Scientist: The target is [ribosomal protein bS18]-alanine N-acetyltransferase from Actinomycetota.

Target sequence: MRIELRRLTLSDLGEIDRIERQAYPTPWSRSMFAGELAKPSSISLGAFDADEQHMVGYLIISRYVDAWHIMNVAVDPPLRRHGIATQLLEELFNLTEGDPRRGYTLEVRVSNAHAIALYERLGFQATGVRRGYYTDNREDALIMWKDPVRVRQVG

Starting minibinder: MTVREQIKLELKPVFDARNKFKKKELADKVFKKFGIGDEDVELIAQIMEEIQKERQAEYYLNN

A model of the two together, with the target as the first chain:
Amino acid sequence: MRIELRRLTLSDLGEIDRIERQAYPTPWSRSMFAGELAKPSSISLGAFDADEQHMVGYLIISRYVDAWHIMNVAVDPPLRRHGIATQLLEELFNLTEGDPRRGYTLEVRVSNAHAIALYERLGFQATGVRRGYYTDNREDALIMWKDPVRVRQVG
Amino acid sequence: MTVREQIKLELKPVFDARNKFKKKELADKVFKKFGIGDEDVELIAQIMEEIQKERQAEYYLNN
């Protein structure tokens, strides 16, 4: 499957909602996504099947004074483990490169060994734990940080 | 205060929350209180953009 990446708008809310409800036990509403997509300091990326033009994943981050916070990364459950999350995150790093004041931070379930390994391969490191963070089962969250991405120079 | 102004005031903690679950918890309370549903996506988008402009102005005053 060939993937195209692009910025999201309010017209994408239906597909975001579909994937969110399948990916998370406590999904955000459309109005929550609308609020986040509207923030100029946020970056919202969609991954789309290039041939069929339907969404297969999305990524939302917000800029803060000290970091980009990865708010949401979701892949259509049948399409997980096909590198879609990696492609979304790498495009994010390309779009945010050259900001030496801001690295990246996220929370992930301590039990999610696959996601943790993915984030580690992308340069994230564990820096702390938030106890009882996830409201569905009171699971702890691992806090991870990645250093700022430098602008690549040719030659 | 108008209802819109009340919604905006109560959405400021939602805007400021940095993690997915905290933001959802706060947003659910506001949306339930004011009866906000899927038909209100454009209103919420406008309000959050306004809050960001205010936060950007506050940042300049403090830095």

Colleague: The structures and binding effects we discuss are all computed predictions, not measurements.

Scientist: The first design is K20->V + Q52->I. Binder K20 rests on target W28, and binder Q52 hydrogen-bonds to target S41. How would these swaps change the interaction?

Colleague: They are predicted to weaken it. V20 touches target W28, H69 and M71, but its backbone bond to W28 is gone, and I52 loses the bonds to S41. Greasy contacts seem a poor substitute for those bonds, though either swap could be responsible.

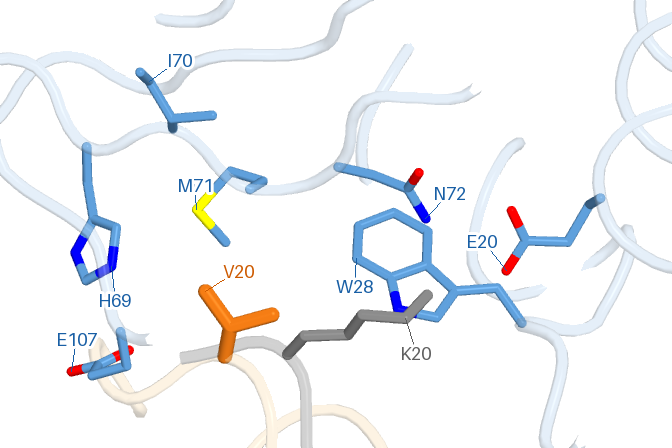
K20->V, with the old side chain gray, the new one orange, and target residues including W28, H69 and M71 blue. Throughout, dashed lines are the polar contacts of just the one model drawn; the description keeps to bonds found in a majority of the models.

Scientist: With only K20->M, at that same contact with target W28, would the binder lose grip?

Colleague: Yes, its predicted grip loosens. M20 lies against target W28 and M71, but backbone hydrogen bonding to W28 disappears, as does binder K24's bond to target P27. Methionine has similar reach, so lysine's charged tip probably matters.

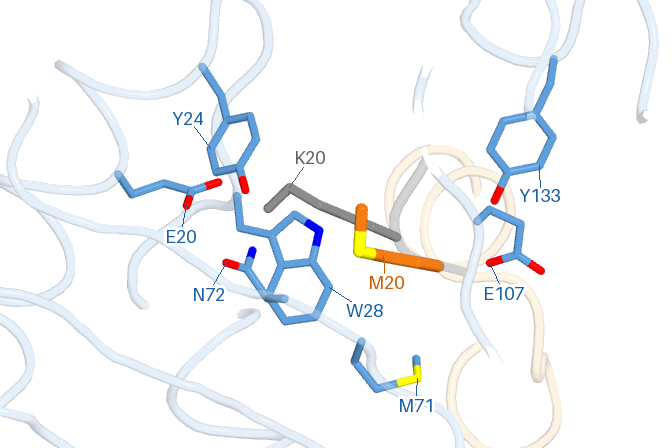
K20->M near target E20, W28 and M71.

Scientist: Binder R18 forms a salt bridge with target D66, while binder K24 lies across target T26, P27, W28 and M32. Is R18->M + K24->N likely to hurt?

Colleague: Yes, it likely does, by the predictions. M18 adds contact with target H69 but gives up the salt bridge. N24 bonds to the backbone of target T26 and P27, yet both it and binder A27 lose target M32. That thinner packing may contribute.

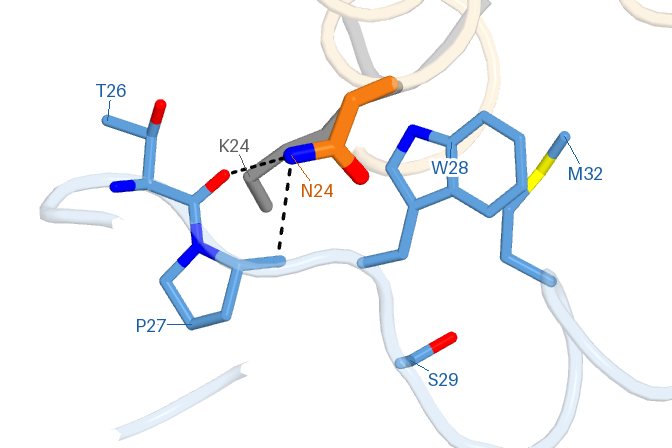
K24->N beside target T26, P27, W28 and M32.

Scientist: Binder F15 leans on target K39, and binder D16 has no steady partner. Is F15->L + D16->F bad news for binding?

Colleague: Yes, modelled binding suffers. L15 keeps target K39 and adds a backbone bond to it, but F16 only grazes target Y64, and binder F21 loses target Y133. The new ring apparently finds little to bury itself against.

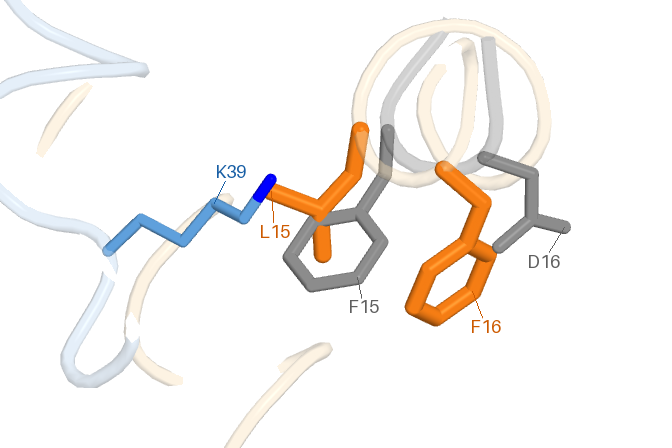
F15->L + D16->F with target K39.

Scientist: Binder K23 touches target W28, M32 and M71 and pairs with target E36. Would D16->I + K23->G hurt the binder's grip?

Colleague: Yes, predicted binding is far weaker, and the binder cannot be placed reliably, so there are no new contacts to read. Glycine removes a well-connected side chain and tends to destabilize helices, making it the likelier culprit, though I16 is not ruled out.

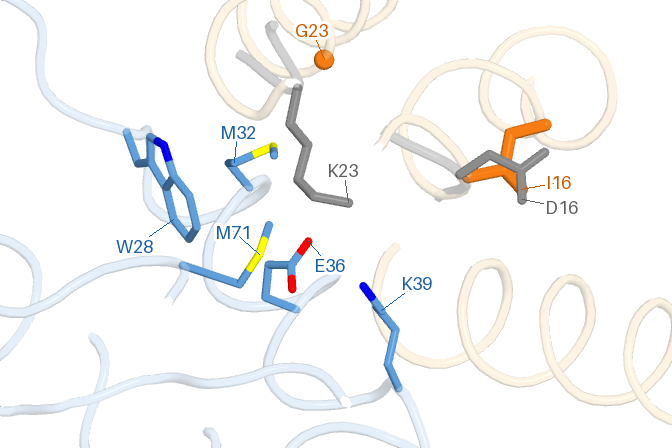
D16->I + K23->G with target W28, M32, E36 and M71.

Scientist: Binder F15 sits on target K39, and binder F21 on target Y133 and Y134. What would F15->H + F21->E do to the interaction?

Colleague: It is expected to strengthen it, and this design becomes the parent sequence. H15 still touches K39. E21 keeps both tyrosines and adds hydrogen bonds to target T26 and T135, plus a backbone bond to Y133. A carboxylate plausibly suits those threonine hydroxyls, although neither swap is tested alone.

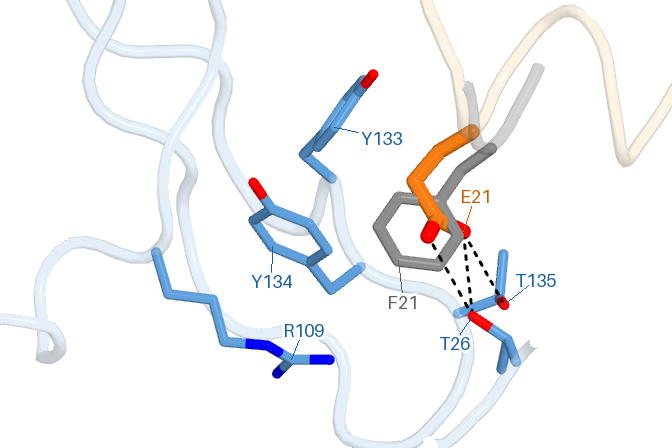
F21->E among target T26, Y133, Y134 and T135.

Scientist: Binder R18 pairs with target D66, and binder E21 now holds those threonines. Would R18->L + E21->T loosen the parent sequence's grip?

Colleague: Yes, the computed grip loosens sharply. L18 touches target Y64 and H69 without a salt bridge, and T21 retains only contact with target Y133. Threonine is probably too short to span glutamate's network, but both swaps remove polar contacts.

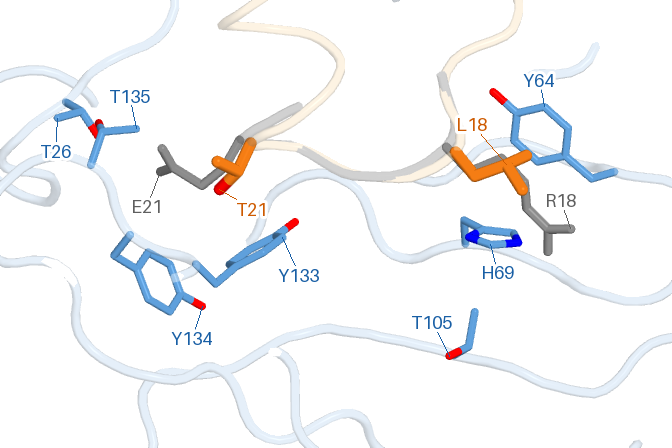
R18->L + E21->T with target T26, Y64, H69, Y133 and T135.

Scientist: Binder E49 rests against target A38. Is E49->Q likely to harm the interaction?

Colleague: No, it is predicted to stay about the same, so the parent sequence keeps E49. Q49 just brushes target A38 and P40, suggesting the negative charge does little here.

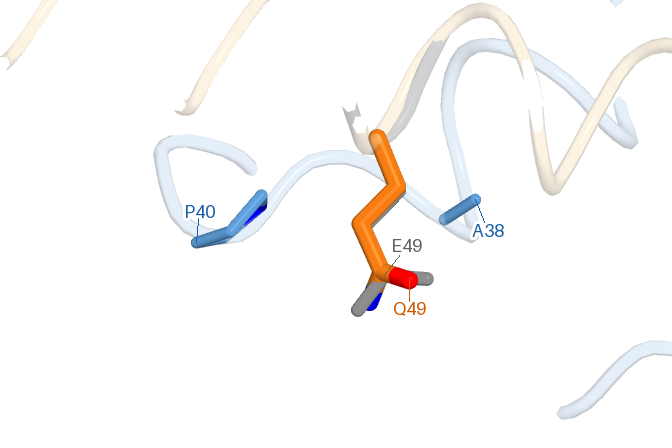
E49->Q near target A38 and P40.

Scientist: Binder F31 covers target S31 and M32, and binder G37 bonds to that serine through its backbone. Is F31->M + G37->S bad news?

Colleague: Yes, predicted binding suffers badly. M31 loses target M32, while S37 keeps the backbone bond. The ring may cover that patch better, or the binder's loop may need glycine's flexibility; this design cannot separate the two.

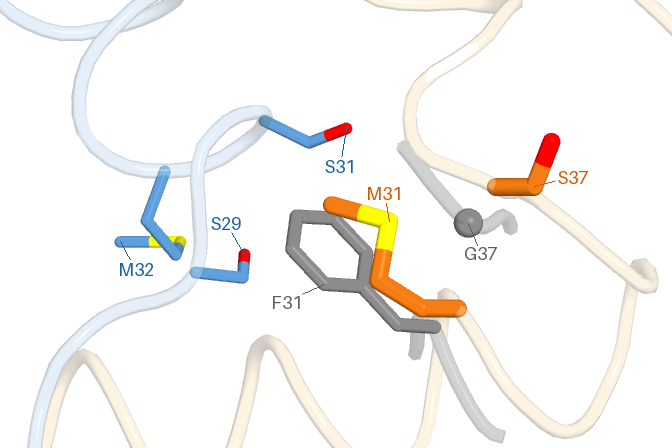
F31->M + G37->S beside target S29, S31 and M32.

Scientist: Binder R18 lies on target Y64 as well as pairing with target D66. Would R18->D alone hurt the grip?

Colleague: Yes, it is expected to weaken binding greatly, and no trustworthy bound arrangement emerges. Replacing D66's positive partner with another acid could be the trouble in this sequence, but there are no reliable contacts to check.

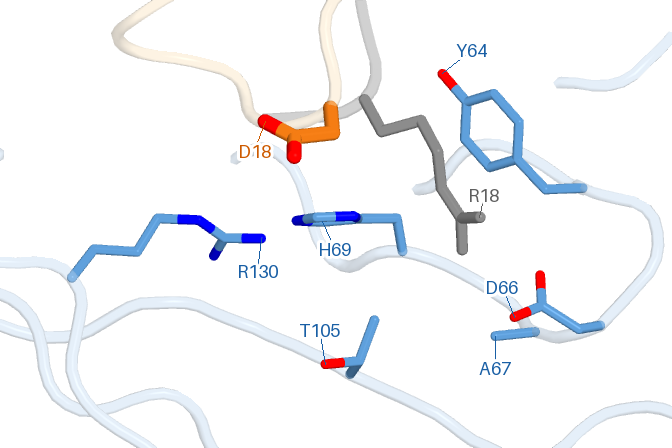
R18->D, laid onto the parent sequence's pose, near target Y64, D66 and H69.

Scientist: Binder N19 touches and hydrogen-bonds to target Y133. How would N19->D change things?

Colleague: It likely wouldn't: modelled binding is about level, and N19 stays. D19 preserves both contacts and adds a salt bridge with target R130. The cost of stripping water from the charge may cancel that gain.

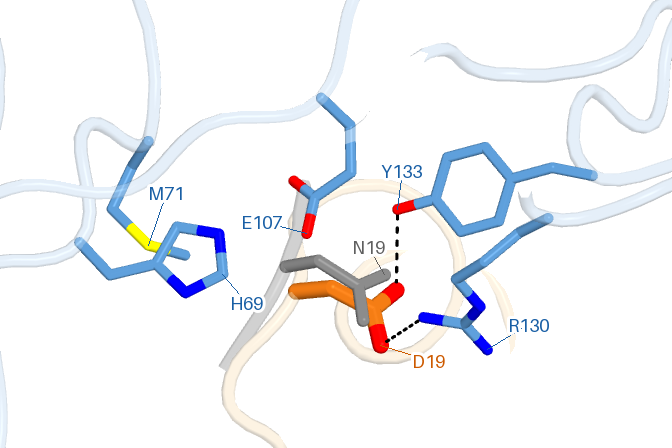
N19->D near target R130 and Y133.

Scientist: Binder K24 spans target T26, P27, W28 and M32, and binder A45 meets target L10 and A34. Would K24->L + A45->M lose grip?

Colleague: Yes, a great deal in the prediction. L24 loses target P27, while M45 additionally reaches target A38. Branched leucine may follow the target's loop less well than lysine, or methionine may crowd its site, but these modest contact changes don't explain so large a drop.

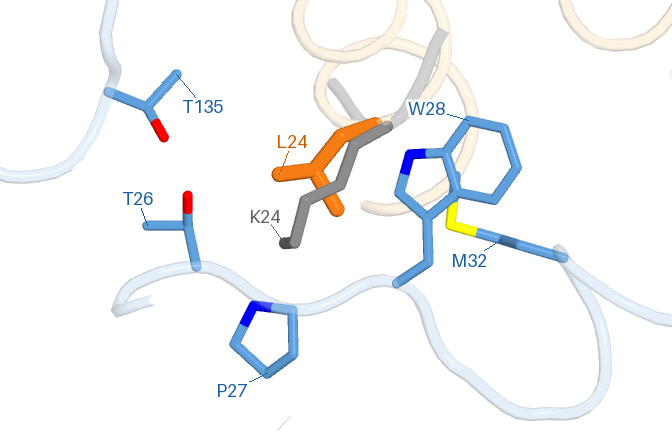
K24->L against target T26, P27, W28 and M32.

Scientist: Binder K23 pairs with target E36 but also sits near the like charge of target K39. Is K23->E likely to hurt?

Colleague: Yes, it is predicted to hurt severely. E23 faces target E36 with a matching charge and loses target M32 and M71, keeping W28. Pairing with E36 and packing nearby seem to matter more than escaping K39.

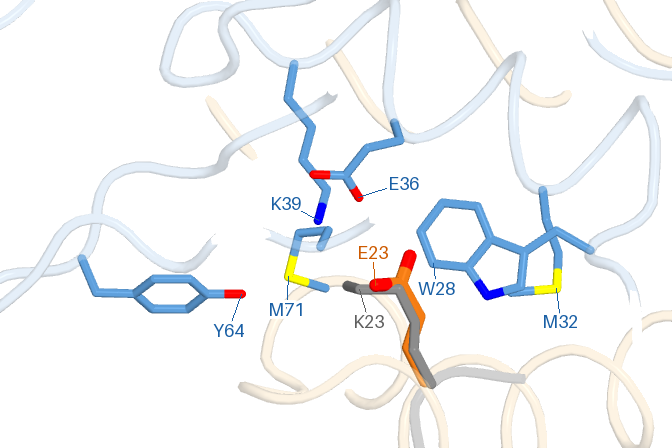
K23->E among target W28, M32, E36, K39 and M71.

Scientist: Next is R18->D + E49->Y, changing the binder's partners for target D66 and A38. Is that bad news for binding?

Colleague: No, good news: predicted binding rises, and both swaps enter the parent sequence. D18 lacks the salt bridge but nestles against target Y64 and H69, keeping the backbone bond to H69. Y49 lies on target P40, and aromatic rings often stack well on proline. Since R18->D alone fares so poorly, Y49 appears to make the difference, though that contact hardly explains the whole reversal.

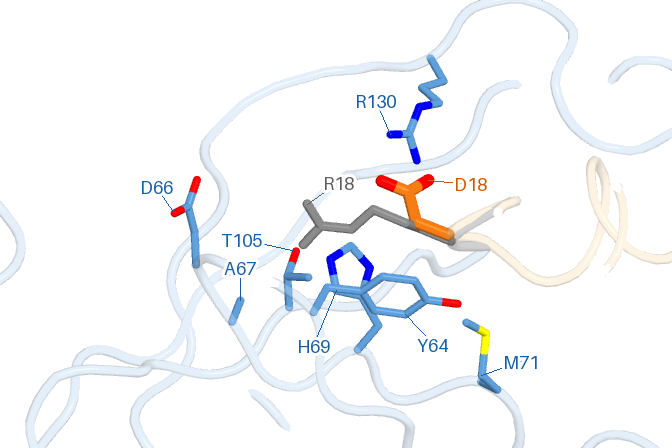
R18->D with target Y64, D66, H69 and R130.

Scientist: Binder K20 now forms a salt bridge with target E20, and binder K24 still covers target T26, P27, W28 and M32. Would K20->V + K24->F hurt the grip?

Colleague: Yes, computed binding weakens markedly. V20 loses target E20, W28 and N72, and F24 loses target T26 and P27. Binder A17 and D18 also shed their backbone bonds. The two lysines may help seat this whole stretch.

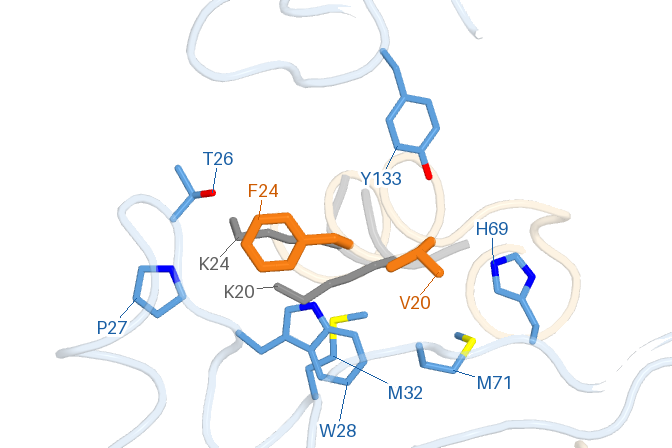
K20->V + K24->F with target W28, M32, H69 and M71.

Scientist: Binder H15 touches target K39. How would H15->Y alter the interaction?

Colleague: It is predicted to weaken it greatly. Y15 still touches K39, and the contacts offer no clear explanation. Tyrosine's extra bulk is one possibility.

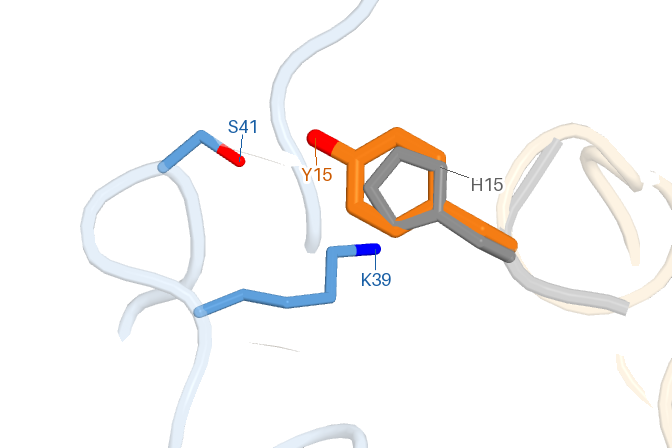
H15->Y near target K39 and S41.

Scientist: Binder N19 holds target Y133, and binder V41 fits among target L13, R30 and A34. With N19->S + V41->I, would the grip slip?

Colleague: Yes, the modelled grip is much looser. S19 keeps the hydrogen bond to Y133 but loses the packing, I41 adds target L10, and binder Q52 loses its bond to target S41. Serine may be too small, or isoleucine too bulky.

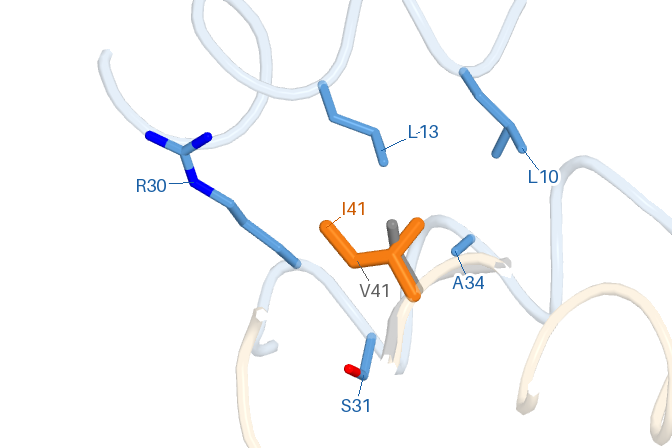
V41->I among target L10, L13, R30 and A34.

Scientist: In the parent sequence, Q52 touches target P40 and S41 and bonds to the serine. Is Q52->D likely to hurt?

Colleague: No, it is predicted to help, and D52 is carried forward. It bonds to both the side chain and backbone of target S41 and touches target K39. Binder M48 also gains K39, and binder K53 gains target P40. The shorter side chain may let the helix settle closer to this loop.

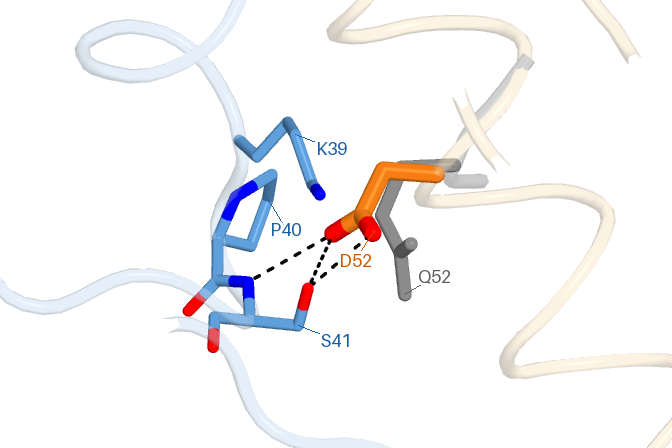
Q52->D beside target K39, P40 and S41.

Scientist: Binder A45 sits against target L10 and A34. Is A45->Y bad news?

Colleague: No, the prediction is neutral, so A45 stays. Y45 keeps target L10 and trades A34 for L37 and A38, while binder M48 and K53 lose their added contacts. Gains and losses seem to balance.

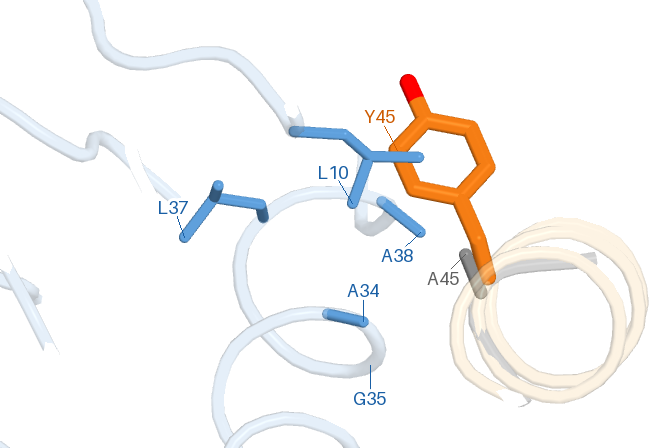
A45->Y near target L10, A34, L37 and A38.

Scientist: Which design comes out best overall?

Colleague: The one carrying F15->H + R18->D + F21->E + E49->Y + Q52->D. It is predicted to bind far better than the start, with a confidently modelled interface.

Final sequence: MTVREQIKLELKPVHDADNKEKKKELADKVFKKFGIGDEDVELIAQIMYEIDKERQAEYYLNN

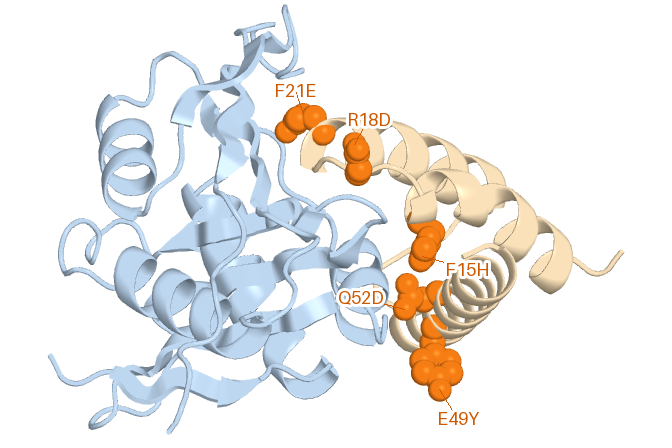
The whole final complex, with the target pale blue, the binder pale orange and side chains that differ from the start as orange spheres.

Scientist: So what does this target want from a binder?

Colleague: The predictions favor long, charged side chains that also pack along their length. Binder K20 and K23 pair with target E20 and E36 respectively, and join binder K24 around target W28. Binder E21 links target T26 and T135 while resting on target Y133 and Y134. At the target's K39 to S41 loop, they favor histidine at binder position 15, an aromatic ring at 49 and a short hydrogen-bond acceptor at 52. Binder F31, G37 and V41 are worth keeping, though that evidence comes from paired swaps.

They disfavor hydrophobic replacements for K20, an acid at 23, tyrosine at 15, and aspartate at 18 without Y49, and every design replacing K24 fares worse. An added salt bridge at 19 or a bigger side chain at 45 brings no predicted gain by itself.